# Designing an antibody against OsmC

The target is the bacterial osmotically inducible protein OsmC: MDAKVAWKDGMSFTGTADTGFEVPLGAHPDVGGANDGFRPLELMAVSLAGCTAMDVISILRKKKQDVAAFEVKVHADQQGEHPHIFTQIIIEYHFSGTNIDEAAVLRAIELSSTKYCPA

The starting antibody Fv, with its heavy chain (HC) and light chain (LC) each numbered sequentially: VH: EVQLVQSGAEVKKPGSSVKVSCKASGGTFRYSLISWVRQAPGQGLEWMGGIAVLNGTTNYAQKFQGRVTITADESTSTAYMELSSLRSEDTAVYYCARGLGMGDVIILYSPSWGQGTLVTVSS VL: NFMLTQPHSVSESPGKTVTISCTRSSGKIEDSSVYWYQQRPGSAPTTVIYRYNERPSGVPDRFSGSIDSSSNSASLTISGLKTEDEADYYCQSYERFSRIWVFGGGTKLTVL

In silico complex, binder last:
Amino acid sequence: MDAKVAWKDGMSFTGTADTGFEVPLGAHPDVGGANDGFRPLELMAVSLAGCTAMDVISILRKKKQDVAAFEVKVHADQQGEHPHIFTQIIIEYHFSGTNIDEAAVLRAIELSSTKYCPA
Amino acid sequence: EVQLVQSGAEVKKPGSSVKVSCKASGGTFRYSLISWVRQAPGQGLEWMGGIAVLNGTTNYAQKFQGRVTITADESTSTAYMELSSLRSEDTAVYYCARGLGMGDVIILYSPSWGQGTLVTVSS
Amino acid sequence: NFMLTQPHSVSESPGKTVTISCTRSSGKIEDSSVYWYQQRPGSAPTTVIYRYNERPSGVPDRFSGSIDSSSNSASLTISGLKTEDEADYYCQSYERFSRIWVFGGGTKLTVL
Repeated sequence: MDAKVAWKDGMSFTGTADTGFEVPLGAHPDVGGANDGFRPLELMAVSLAGCTAMDVISILRKKKQDVAAFEVKVHADQQGEHPHIFTQIIIEYHFSGTNIDEAAVLRAIELSSTKYCPA
Repeated sequence: EVQLVQSGAEVKKPGSSVKVSCKASGGTFRYSLISWVRQAPGQGLEWMGGIAVLNGTTNYAQKFQGRVTITADESTSTAYMELSSLRSEDTAVYYCARGLGMGDVIILYSPSWGQGTLVTVSS
Repeated sequence: NFMLTQPHSVSESPGKTVTISCTRSSGKIEDSSVYWYQQRPGSAPTTVIYRYNERPSGVPDRFSGSIDSSSNSASLTISGLKTEDEADYYCQSYERFSRIWVFGGGTKLTVL
């Protein structure tokens, strides 16, 4: 898989990858940015949430669970002079639906989590 | 669906310890977040601490740090709360409650409650 | 380390609507889920709301939850009040990274 980030101007960049989609990257005004795109670490958190969300919903659908709503929240704590270092990561799974089986949910999350390495 | 059954009422003397059990049936005990909550007569609910069964990680309210020990035995699907150096103000009903999680993973789900265990501390 | 503040008591007539507030002292109310519990005298608590506004199976739809970011609070609303709704109500939330859980002080609901 290949990806690139092309400088636009100031603190604004465009990211692309093999799928051909573009994502805007930006920075907070306090560091000279225009707040016009994802910060790099935000995109990392979104991609972590997306990766496990896709695994979990795919598994739950195969287990015939009637999921009405689903979201994954990633909470990442950053400390010190290395802002790209997460000190803690908490993942919250939110499910809505009728008669969702606890065992199916736990299995789906467990299978998804064995694919992740500590960042 | 998940039922929590707690051990029976206890009468204790000041300075002693009490160990209350909470046996889970239904659901998957391994992925439980077991909390202990107490309620003194005429008072509100007070969170004491909890355990993530999967990895044994415990968290305690500052008020109870050093006096409370929470453990879990996966083979019997039972959690325990031990409170040491008992005082008369520790007289309360002690509840266990079960949520879901896997260490750094929280699953937002309706918690189940045990029936409560009255612990009376008197001289 | 935060507190959840609830009114000590509220009262309202059968058939009316009551709202019980739960204000968080530090950290944002929307950053952690909020739970609501009902406790009748002599009984264990039962969950009536989780994740802000979700109802467990068997809880009537006249129970609802909401949050308000501007006042940093959550609310439990009970419409169509019935005499069986007379109970103590507690909110609960947590600090995400320390996993410390905090109850509100509780609200006694009287249905007159």

Every structure and binding outcome here is a prediction from a modelled interface, not a measurement.

## The binder's loops and the target's strands

Q: What happens to affinity for OsmC when HC S32Y/LC R96M is introduced into the starting design?

A: Predicted affinity rises sharply, and this variant becomes the incumbent, the design on which new trials build. The starting design cannot be placed reliably on the target. Now LC Met96, in CDR-L3, lies against target His75, Ile90 and Glu92, while HC Tyr32 grazes target Glu102. Methionine's flexible, nonpolar chain plausibly suits that surface, but this trial cannot credit either replacement alone.

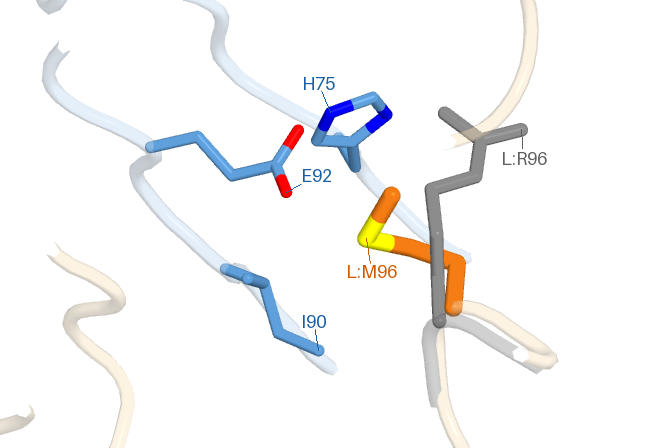
LC R96M, with the old side chain gray, the new one orange, and target His75, Ile90 and Glu92 blue. In every panel, a dashed line is a polar contact in that particular model; the discussion ignores those that don't recur across predictions.

Q: Consider HC D104N. Does it raise, lower, or preserve binding?

A: It raises predicted binding and is carried forward. Both residues pair their CDR-H3 backbone with that of target Ile91, but asparagine adds a hydrogen bond to the backbone of target Ile89. Its amide can donate a hydrogen bond where aspartate cannot, which may explain the gain. Elsewhere, LC Arg99 gains a salt bridge to target Glu92, and HC Ile106 loses contact with target Ile90.

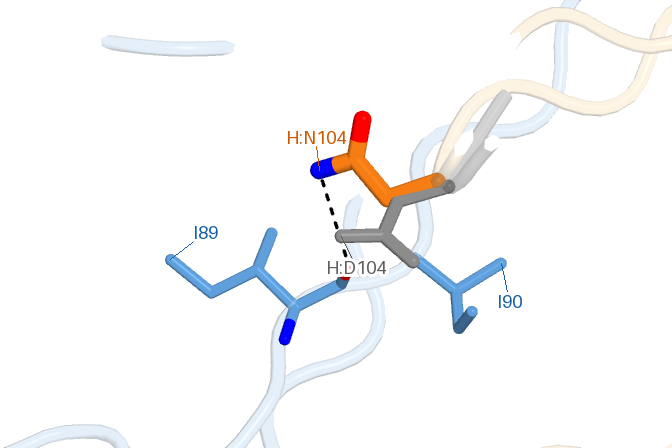
HC D104N beside target Ile89 and Ile90.

Q: Is the HC N104I/LC M96S variant a stronger binder than the incumbent?

A: No, it is predicted to be far weaker, and its position on the target becomes uncertain. Isoleucine has no amide to offer target Ile89, and serine is probably too short to cover methionine's patch. Either change could contribute.

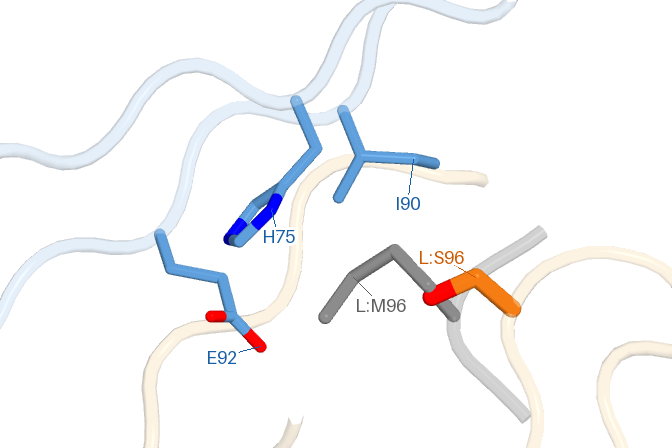
LC M96S, laid onto the earlier design's pose, with target His75, Ile90 and Glu92.

Q: Briefly: HC N104F and binding?

A: It impairs predicted binding. Phenylalanine keeps the backbone pairing with target Ile91 and rests against that residue, but gives up the hydrogen bond to target Ile89. The added nonpolar contact apparently does not repay that loss.

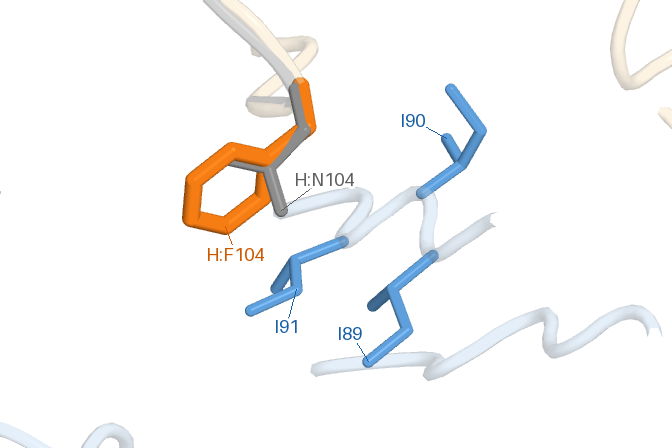
HC N104F near target Ile89, Ile90 and Ile91.

Q: What happens to affinity when LC M96S is introduced alone?

A: Predicted affinity falls steeply. Serine touches and hydrogen-bonds to target His75 but lacks methionine's contacts with Ile90 and Glu92. Target Glu92 also loses HC Leu108 and its salt bridge to LC Arg99. New contacts from HC Ile106, LC Tyr94 and LC Phe97 do not compensate, suggesting that methionine's reach matters.

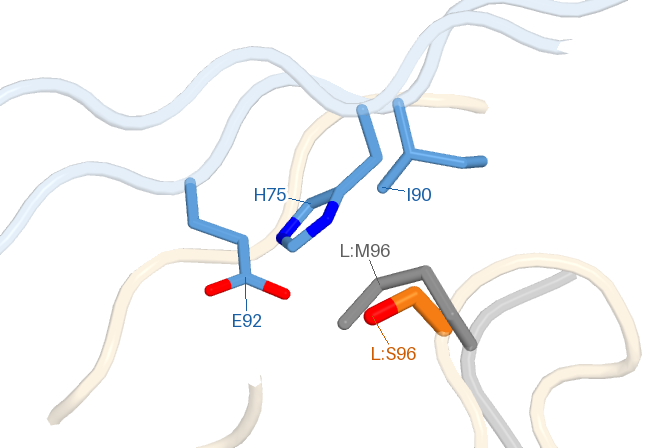
LC M96S with target His75, Ile90 and Glu92.

Q: Consider HC L108A/LC M96S. Does it raise, lower, or preserve binding?

A: It lowers predicted binding. Alanine retains the backbone bond to target Tyr93 and contact with His94, but lacks leucine's packing against Glu92. LC Ser96 again reaches only target His75. The loss is milder than with LC M96S alone, for reasons the contacts do not reveal.

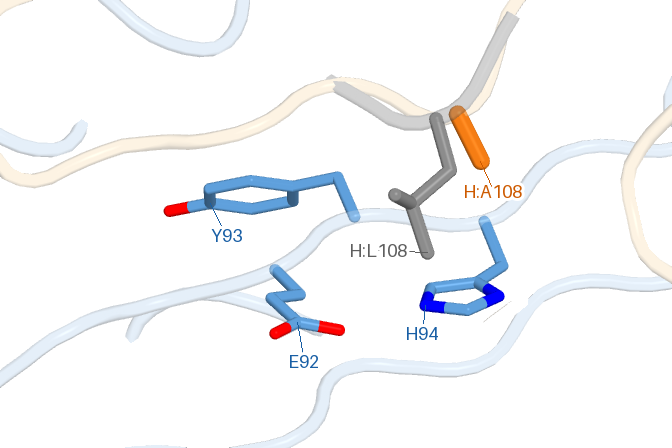
HC L108A beside target Glu92, Tyr93 and His94.

## Around the target's helix

Q: Is the HC L100Y variant a stronger binder than the incumbent?

A: No, it is modelled as weaker. Leucine rests on target Glu102; tyrosine keeps that contact, adds a hydrogen bond to it and reaches target Leu106. However, the salt bridge from HC Arg98 to target Glu102 disappears, as do the links from LC Glu54 to target Ser96 and LC Arg99 to target Glu92. The larger ring may disturb more than it contributes.

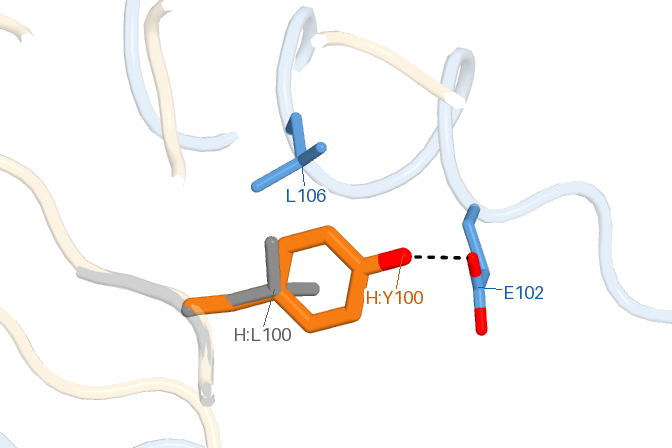
HC L100Y with target Glu102 and Leu106.

Q: Briefly: HC Y32K/LC Y52A and binding?

A: It greatly impairs predicted binding. HC Tyr32 only brushes target Glu102, as LC Tyr52 does target Lys73, and neither new residue keeps a stable contact. Such faint contacts hardly explain the size of the loss. One or both rings might support the binder's own loops.

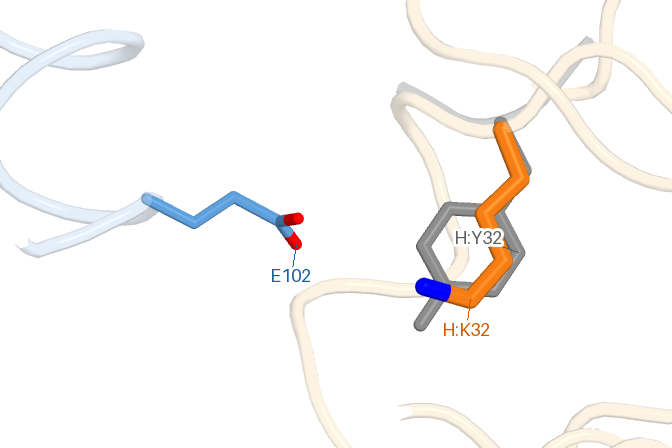
HC Y32K near target Glu102.

Q: What happens to affinity when HC I107W is introduced?

A: Computed affinity falls. Isoleucine sits against target Leu106 and Ile109. Tryptophan spreads over target Phe95, Glu102, Val105 and Leu106, but leaves Ile109. The compact, branched side chain seems to fit this spot better, even though the ring touches more of the target.

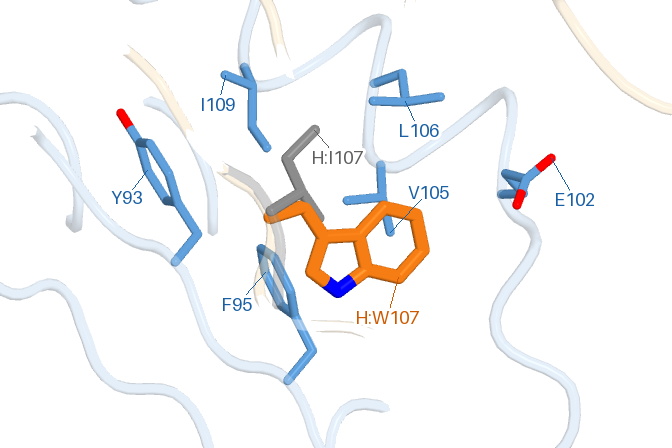
HC I107W among target Tyr93, Phe95, Glu102, Val105, Leu106 and Ile109.

## The rim of the interface

Q: Consider LC D31S. Does it raise, lower, or preserve binding?

A: It roughly preserves predicted binding, so the incumbent stays. Aspartate and serine both merely skim target His75 from CDR-L1, suggesting that the charge is dispensable. HC Ile106 gains contact with target Ile90 while LC Arg99 loses its salt bridge, with no clear net effect.

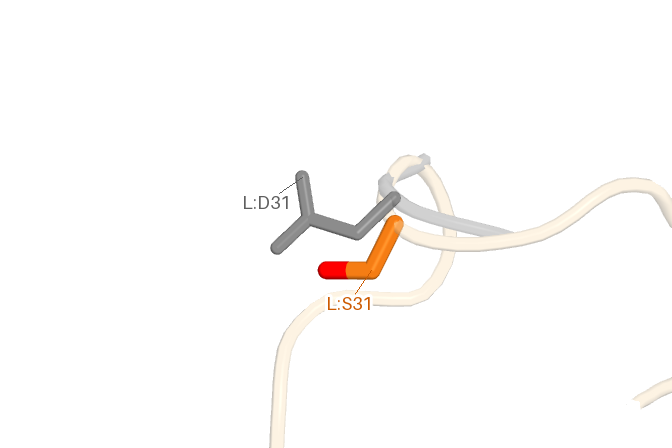
LC D31S, with no target residue close enough to draw.

Q: Is the LC D31E variant a stronger binder than the incumbent?

A: No, it is predicted to be about equivalent and is not kept. Glutamate carries the same charge on a longer chain, yet its contact with target His75 remains marginal.

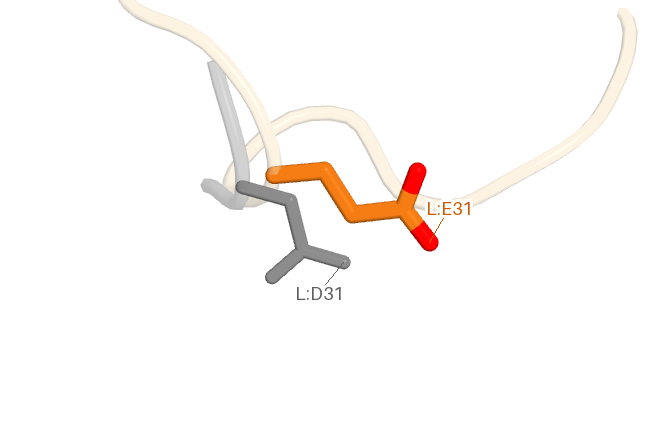
LC D31E, with no target residue within drawing range.

Q: Briefly: HC T28Q and binding?

A: No appreciable effect is predicted, and threonine stays. From CDR-H1, it lightly touches target Glu102 and Leu106. The longer glutamine settles against Leu106, but this peripheral contact appears to add little.

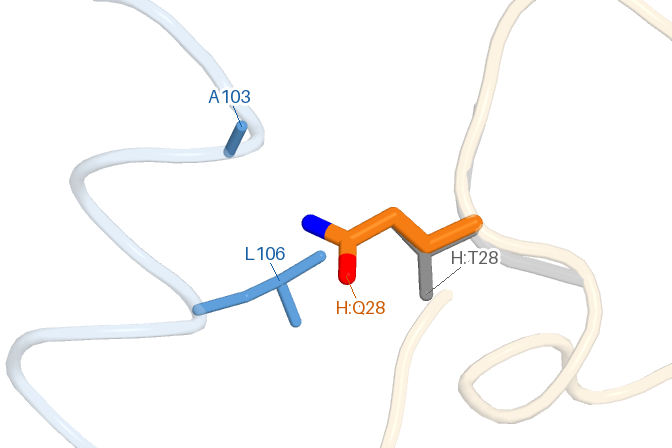
HC T28Q near target Ala103 and Leu106.

## Across the face of the strands

Q: What happens to affinity when LC E54G/M96S is introduced?

A: Predicted affinity falls sharply. Glycine removes the CDR-L2 side chain that lies against target His94 and hydrogen-bonds to target Ser96. LC Ser96 bonds to target His75 and Glu92 but misses Ile90. Since LC M96S causes a large loss alone, the cost of the glycine is unclear.

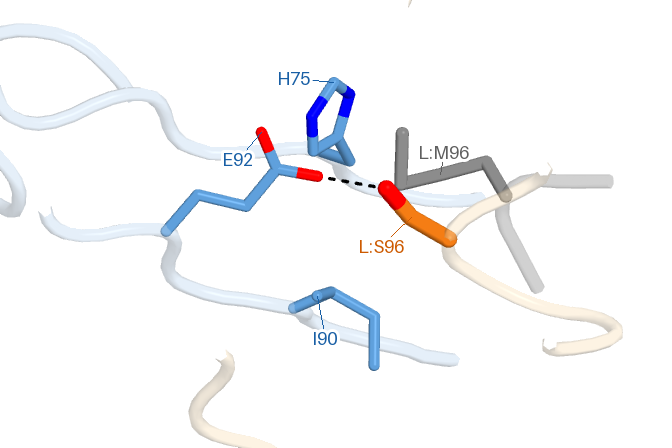
LC M96S beside target His75, Ile90 and Glu92.

Q: Consider HC I106V. Does it raise, lower, or preserve binding?

A: It approximately preserves modelled binding, leaving the incumbent in place. Valine, one carbon smaller, keeps the backbone bonds to target Ile91 and Tyr93. It loses contact with target Glu92, which LC Tyr94 picks up. The backbone pairing probably matters more here than that extra carbon.

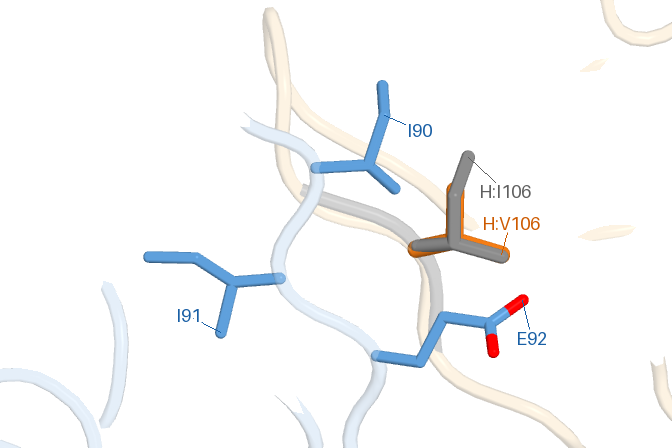
HC I106V alongside target Ile90, Ile91 and Glu92.

Q: Is the LC M96Y variant a stronger binder than the incumbent?

A: No, it is predicted to be weaker. Tyrosine still covers target His75 and Glu92 and adds a hydrogen bond to the latter, but its contact with target Ile90 is missing, as is the LC Arg99 salt bridge. It costs less than serine does, suggesting that bulk helps but that methionine follows this surface better.

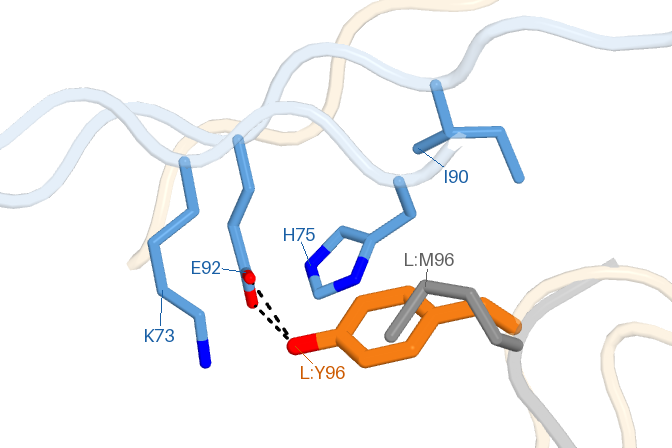
LC M96Y with target Lys73, His75, Ile90 and Glu92.

## Where the target's loop meets its helix

Q: Briefly: HC Y109W and binding?

A: It improves predicted binding, giving a new incumbent. Tyrosine lies against target Glu102 alone, whereas tryptophan also reaches target Ile100 and Val105. Its broader ring plausibly buries more nonpolar surface. HC Ile106 also regains target Ile90, and the improvement comes despite losing the salt bridge from LC Arg99 to target Glu92.

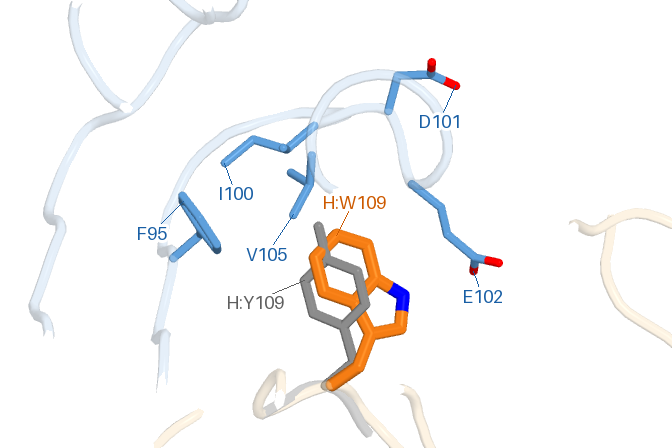
HC Y109W among target Phe95, Ile100, Asp101, Glu102 and Val105.

## The whole interface

The best design carries HC S32Y/D104N/Y109W and LC R96M: VH: EVQLVQSGAEVKKPGSSVKVSCKASGGTFRYYLISWVRQAPGQGLEWMGGIAVLNGTTNYAQKFQGRVTITADESTSTAYMELSSLRSEDTAVYYCARGLGMGNVIILWSPSWGQGTLVTVSS VL: NFMLTQPHSVSESPGKTVTISCTRSSGKIEDSSVYWYQQRPGSAPTTVIYRYNERPSGVPDRFSGSIDSSSNSASLTISGLKTEDEADYYCQSYEMFSRIWVFGGGTKLTVL

It is predicted to bind far better than the start, with moderate confidence in the modelled interface.

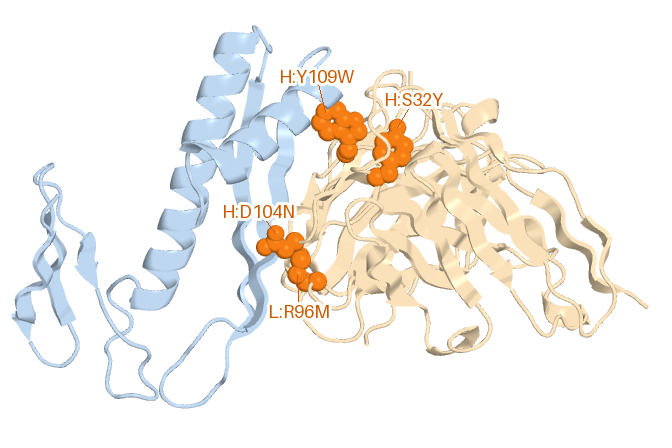
The final complex, with the target pale blue, the binder pale orange and side chains that differ from the start as orange spheres.

The predictions favor a CDR-H3 that runs alongside the target's strand, with the backbones of HC Asn104, Ile106 and Leu108 pairing with target Ile91 and Tyr93. At HC 104, an amide that reaches target Ile89 fares better than an acid or a phenyl ring, while HC 106 accepts isoleucine or valine. Across the strands, LC 96 favors a long, flexible, nonpolar side chain spanning target His75, Ile90 and Glu92. LC Phe97 packs beside it, and LC Arg51 and Glu54 add polar contacts around target His94.

Along the helix, the models favor a broad aromatic ring at HC 109 and aliphatic side chains at HC 100 and 107. HC Arg98 pairs with target Glu102, and HC Tyr31 and Met102 cover target Leu106, though none of these binder residues is varied. HC 28 and LC 31 tolerate the replacements tried, and the LC Arg99 salt bridge appears dispensable.

The predictions argue against serine or tyrosine at LC 96, large rings at HC 100, 104 or 107, and removing HC Tyr32 and LC Tyr52 together. Extra bulk appears most useful where it reaches nonpolar surface while keeping the central contacts intact.